Editing a nanobody against a cyanovirin-N domain protein

The target was a cyanovirin-N domain-containing protein from Sordariomycetes.

Target sequence: MKSSGLISTLMAAALLPAAQATWCQFFYDDHCSNSASGSTNFDCANNNIFPNNGGYVKCHRTKANHQACQVHRCPDGSCTTGKTYNVLADESCINLEGAGPYYQLHIS

Starting nanobody, numbered sequentially rather than by an antibody scheme: QVQLQESGGGLVQAGGSLRLSCVASGRSISDDSMVWFRQAPGKERKFVAAIDGGRTYYAESVKGRFTISRDNAKNTVHLQMNSLKPEDTAVYYCHSVNEALLESYWGKGTQVTVSS

Computed backbone of the complex, before any changes:
């Protein structure tokens, strides 16, 4: 989905954040200090399956909406098996008990 | 299809060094996130080091001892492992991720054994 170009160019430095309500970032370490995919924000409403080598996740929300994100860690690109974590969008660093290699997100 | 082949493992005494290589075939890996993982018997695979664009990242347990590097001309990623300890004993795997292509590949692994 996505009007990603306009959202990613919020370089206008407006006080209003992007339309993204709940999103996650993935990391290599248990302090969520080493990004596993640069600055990419994975929208929890975008259910596309994506590869990522991170084993830790931090999820965020806009001030107007407090939600969680289901993070499904998948052994292959079909995401028909694997383990799912209900991750609060509170910026906690969550251990996914393994490193991808694929993920799929859902709004909780 | 990409195939990844690790080499350079073996038996080494504590304090010694090894250099692992991961050679890719099928396409260039210059745009991939390349990660070394290791897996000790009975444990899950654990992150060791990553090279992603021009940046490198290391697990705390290997910082200062291991160095990941990429040689795009040879389509190869290396892991220089110095000051090896018995707890570094594991099968080391190379893993590639290309987000634009939605591709992820694993090597077959190379055994590293560090004797005390």

All structures and effects on binding described here were computed, and none was measured.

1. The first trial made V35N in the binder's CDR1, where valine packed against the target's N53. The result was a large predicted loss, and the starting design remained the current lead. The variant could not be placed reliably on the target. One possibility is that the polar amide found no suitable hydrogen-bond partners in these surroundings.

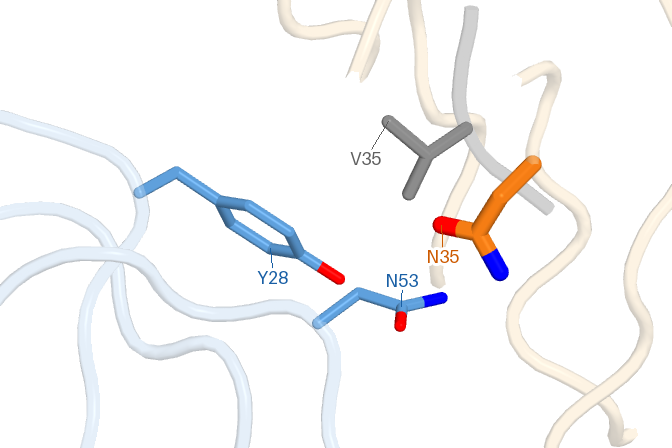
Binder edit V35N near target Y28 and N53, with the old side chain gray, the new one orange and target residues blue. Only one of the repeated predictions is pictured each time, with dashes for its possible hydrogen bonds; only those that persist from model to model count as bonds in the text.

2. S33N in CDR1 was paired with H95S in CDR3. S33 had hydrogen-bonded to target Y28, while H95 had hydrogen-bonded to target N53 and packed against it and P101. Predicted affinity was higher, and the pair was carried forward. N33 only grazed target Y28 and A36, S95 kept the bond to N53 without the packing, and binder L102 now rested on target P51. The smaller serine may have let CDR3 settle closer, though neither edit can be credited separately.

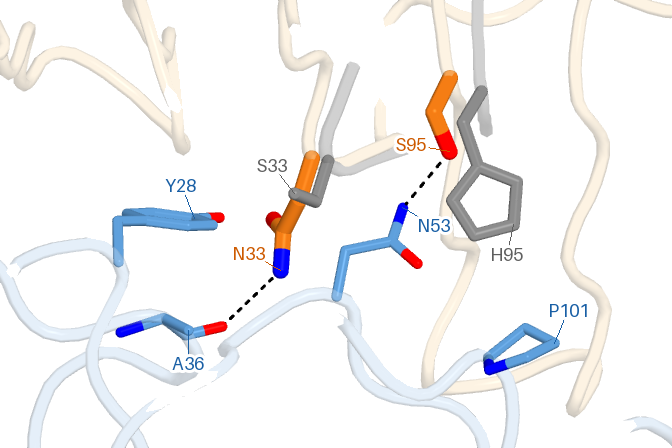
Binder edits S33N and H95S with target Y28, A36, N53 and P101.

3. N33L replaced the new asparagine, which lightly touched target Y28 and A36. The variant was predicted to bind much worse than the current lead and was dropped. No dependable binding arrangement emerged. Leucine is close to asparagine in size but cannot hydrogen-bond through its side chain, suggesting that polarity mattered here even when contact was light.

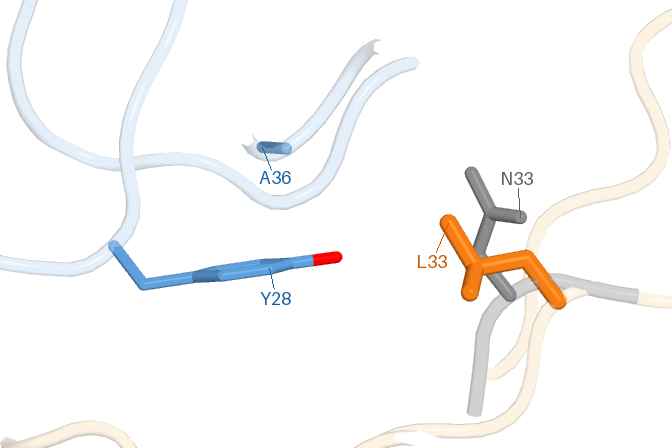
Binder edit N33L with target Y28 and A36.

4. S104Y changed a CDR3 serine that lay against Y102, on a strand of the target. This was computed to be highly unfavorable, so serine stayed. The modelled complex was too uncertain to yield contacts. Two tyrosines can stack, but there was probably too little room for a second ring.

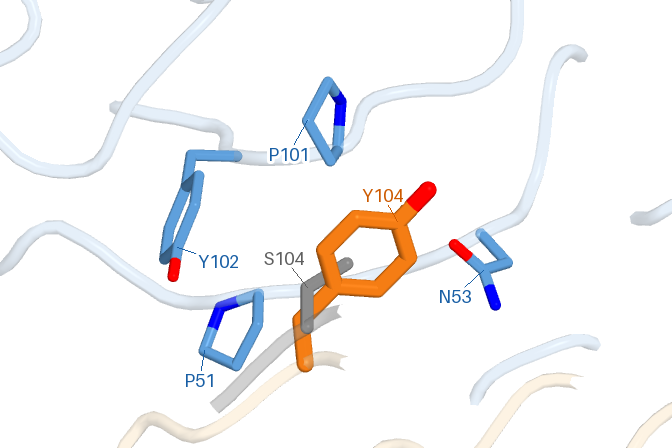
Binder edit S104Y with target P51, N53, P101 and Y102.

5. This trial combined N33F with E103I in CDR3. Both old residues made only glancing contacts, N33 with target Y28 and A36, and E103 with target P51 and Y102. Predicted affinity was far lower, and neither edit was kept. The binder's position on the target became uncertain. Both edits made polar sites hydrophobic, and the earlier leucine result suggests that the change at 33 could have been enough.

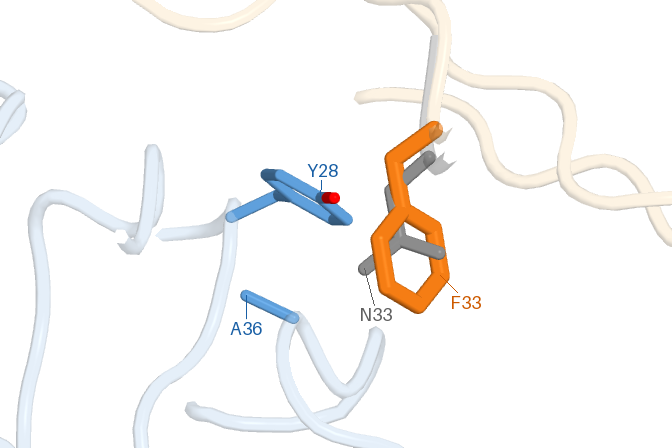
Binder edit N33F with target Y28 and A36.

6. N33P came with L102Y, altering the binder's faint contact with target Y28 and A36 and its CDR3 packing on target P51. A large predicted loss left the current lead in place. P33 just brushed Y28, while the new tyrosine spread across target I49, F50 and P51. That broader contact did not rescue the pair. Proline may have distorted CDR1 or removed a useful polar group, but the tyrosine could also have been at fault.

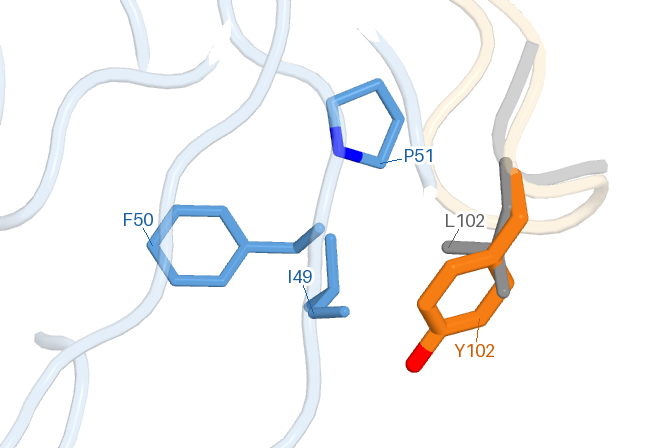
Binder edit L102Y with target I49, F50 and P51.

7. S95T added a methyl group to the binder serine that hydrogen-bonded to target N53. Predicted affinity was essentially unchanged, and the current lead kept serine. Threonine made the same bond, so the hydroxyl appeared to do the work while the methyl was merely tolerated.

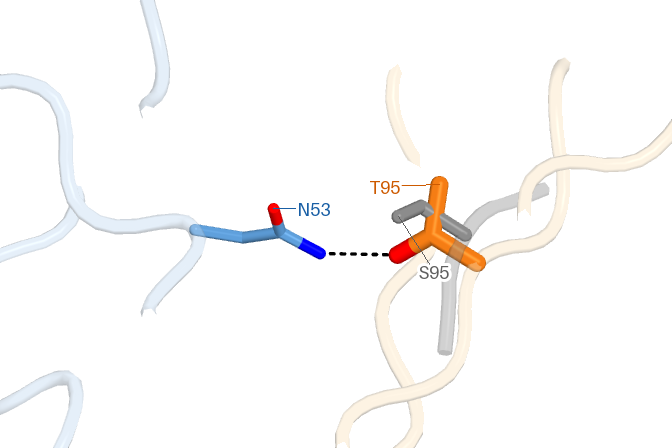
Binder edit S95T with target N53.

8. L102G and S104T changed the CDR3 residues that packed on target P51 and Y102, respectively. The pair was predicted to bind worse and was set aside. G102 scarcely reached P51, although T104 lay against both P51 and Y102. Losing leucine's nonpolar contact and loosening the loop plausibly outweighed anything threonine added, but the edits were not tested apart.

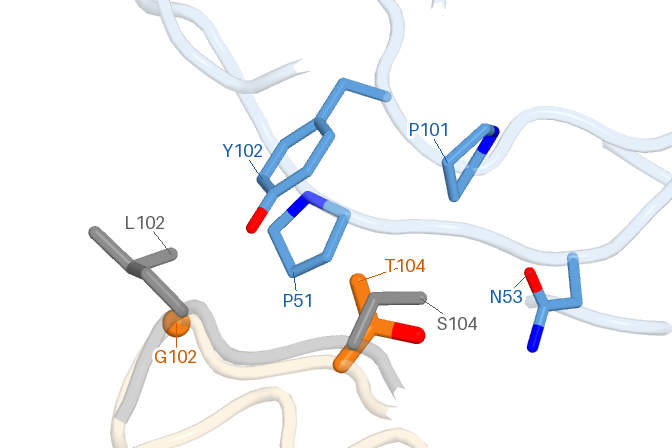
Binder edits S104T and L102G with target P51, N53, P101 and Y102.

9. V97Y enlarged a CDR3 valine that nestled against the target loop at P51, N52 and N53. The predicted loss was large, and valine was retained. No trustworthy complex was obtained. A compact nonpolar side chain seemed to suit this spot, where a tyrosine ring would probably crowd the target.

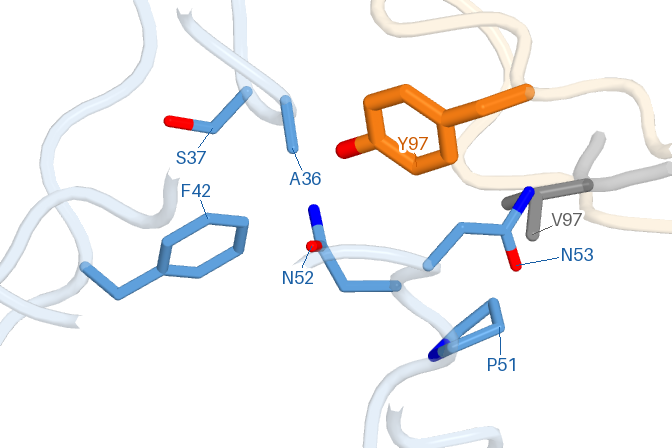
Binder edit V97Y with target A36, S37, F42, P51, N52 and N53.

10. V35N was tried again, now alongside N33 and S95, in a design where V35 packed on target Y28. It gave a predicted gain and joined the current lead. N35 hydrogen-bonded to and packed against both target Y28 and N53. Binder N33 also gained a hydrogen bond to Y28, while V97 lost its packing on target N52 and N53. An amide can both donate and accept hydrogen bonds, which suits it to bridging two polar partners. The reversal from trial 1 showed that context mattered. Removing the bulky H95 beside N53 may have made room, though S33N could also have helped.

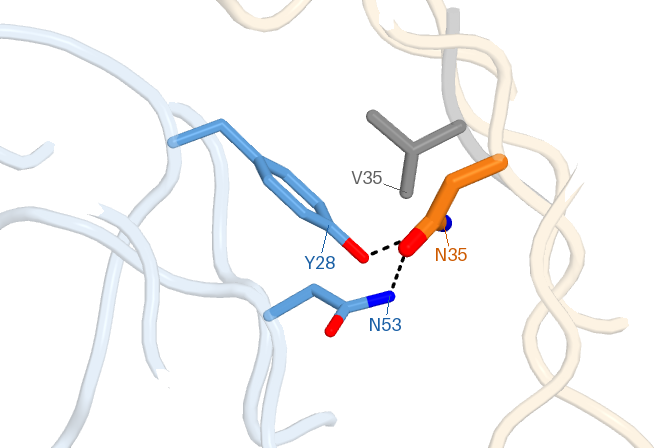
Binder edit V35N with target Y28 and N53.

11. A50S added a hydroxyl to a CDR2 alanine that sat against target Y28. The edit was computed to be about neutral and was not adopted. S50 packed on Y28 as alanine had, and binder N33 picked up a hydrogen bond to the backbone of target A36 without any clear benefit. Either small side chain apparently fitted beside the ring.

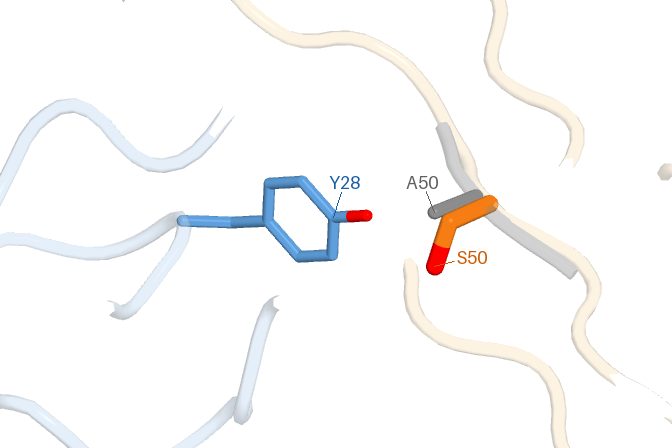
Binder edit A50S with target Y28.

12. Y57K replaced a CDR2 tyrosine that packed on target Y28 and N34. The variant was predicted to bind better and became the current lead. K57 gave up that packing and hydrogen-bonded to the backbone of target S35. Lysine's long, flexible chain can carry its amino group to an exposed backbone carbonyl, which may have suited this loop better than a rigid ring.

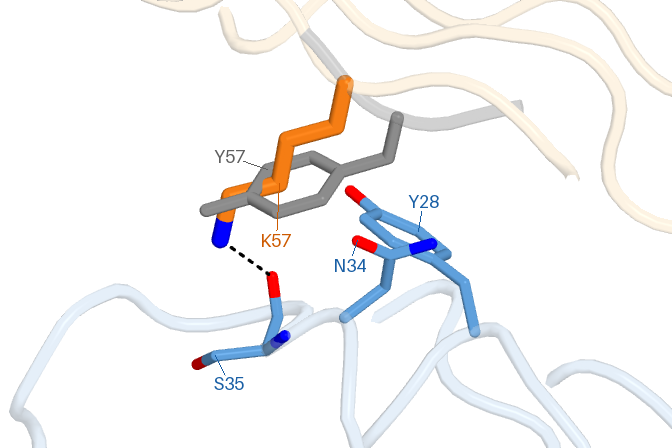
Binder edit Y57K with target Y28, N34 and S35.

13. A50I and Y58E were made together in CDR2. A50 touched target Y28, and the backbone of Y58 hydrogen-bonded to target N34. Predicted affinity was much lower, so both edits were discarded. The variant had no well-defined placement. Isoleucine may have crowded Y28. Glutamate could in principle keep a backbone bond, but its charge or the loss of the ring may also have contributed.

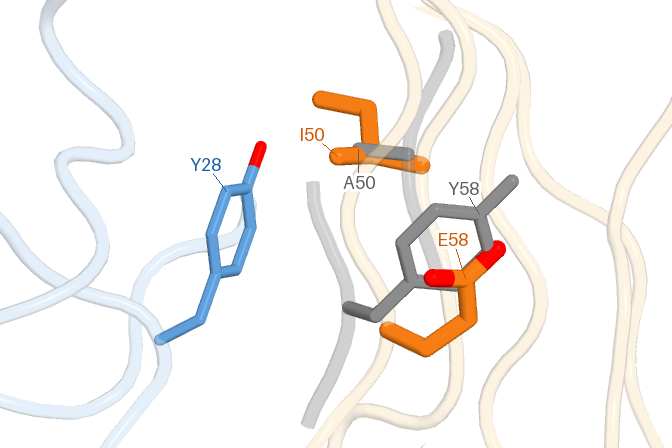
Binder edits A50I and Y58E with target Y28.

14. A50G removed the methyl group that the binder set against target Y28. This was computed to be strongly unfavorable, and alanine stayed. G50 made no consistent contact with the target, and binder N35 also lost its packing on Y28. Together with the serine result, this suggested that a small side chain at 50 helped seat the ring.

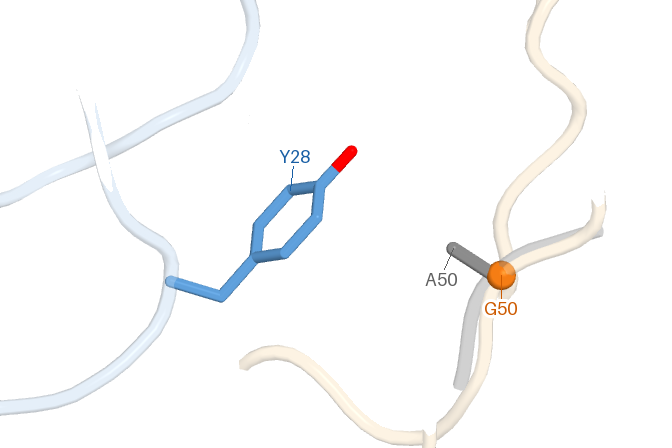
Binder edit A50G with target Y28.

15. N35L was combined with S95A. N35 had hydrogen-bonded to target Y28 and N53 and packed on Y28, and S95 had hydrogen-bonded to N53. The pair was predicted to bind far worse and was rejected. L35 still lay against Y28, but A95 had no stable contact, and the hydrogen bonds from both positions were gone. Nonpolar packing seemed unable to replace that network, though each edit's share was unknown.

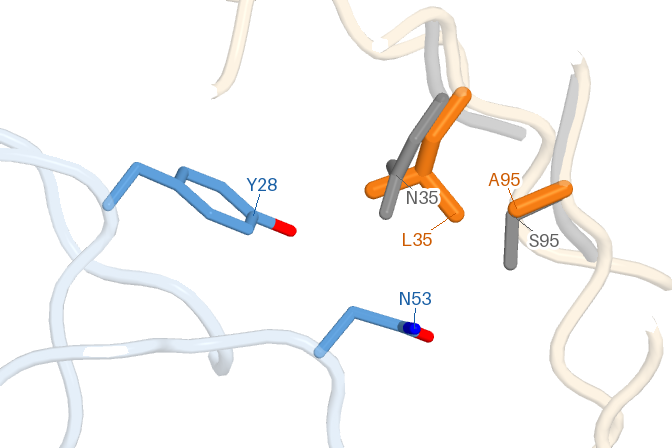
Binder edits N35L and S95A with target Y28 and N53.

16. S95K and S104D put charges at two CDR3 serines. S95 hydrogen-bonded to target N53, while S104 packed on target Y102 and bonded to it through its own backbone. A large predicted loss followed, and the current lead stood. No credible bound arrangement was found. Lysine may have been too long for its site, or either charge too costly to bury.

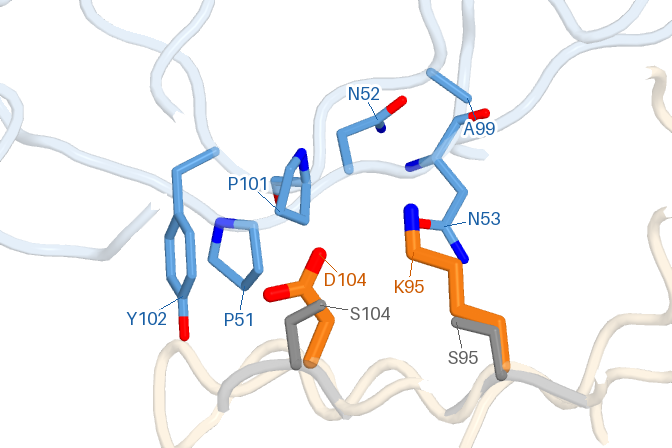
Binder edits S104D and S95K, laid onto the earlier design's pose, with target P51, N52, N53, A99, P101 and Y102.

The best design overall came from trial 12 and carried S33N, V35N, Y57K and H95S. It was predicted to bind far better than the starting nanobody, with a confidently modelled interface.

Final sequence: QVQLQESGGGLVQAGGSLRLSCVASGRSISDDNMNWFRQAPGKERKFVAAIDGGRTKYAESVKGRFTISRDNAKNTVHLQMNSLKPEDTAVYYCSSVNEALLESYWGKGTQVTVSS

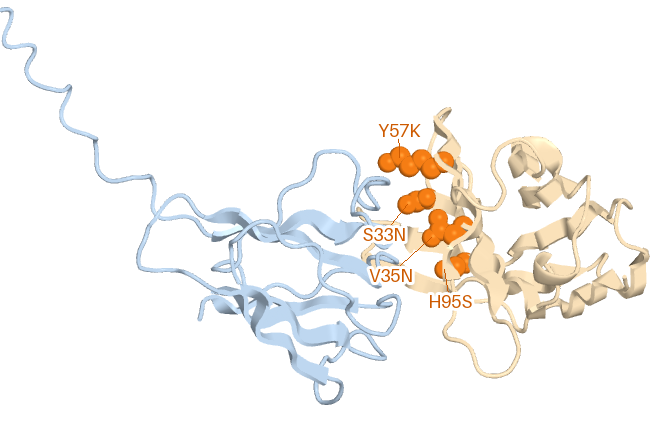
The final complex, with the target pale blue, the binder pale orange and side chains that differ from the start as orange spheres.

The predictions favor a binder that meets the target's loop residues Y28 and N53 with compact polar side chains. Binder N33 bonded to Y28, serine or threonine at 95 bonded to N53, and N35 bridged the two, though it was favorable only once N33 and S95 were present. Around Y28, they favor alanine or serine at binder position 50. Framework F37 and F47, which were never edited, also packed on that ring, with F37 reaching target N53 and A99 as well.

Along the target's N34 and S35, the predictions favor lysine over tyrosine at binder position 57, next to a backbone hydrogen bond from Y58. On the CDR3 side, they favor keeping nonpolar V97 and L102 against target P51 and the small S104 against target Y102.

They argue against leucine at binder position 33, glycine at 50 and tyrosine at 97 or 104, each of which caused a large predicted loss alone. Paired edits warn, less directly, against other nonpolar residues at 33, bulk at 50, glycine at 102, charges at 95 and 104, and removing the polar groups at 35 and 95.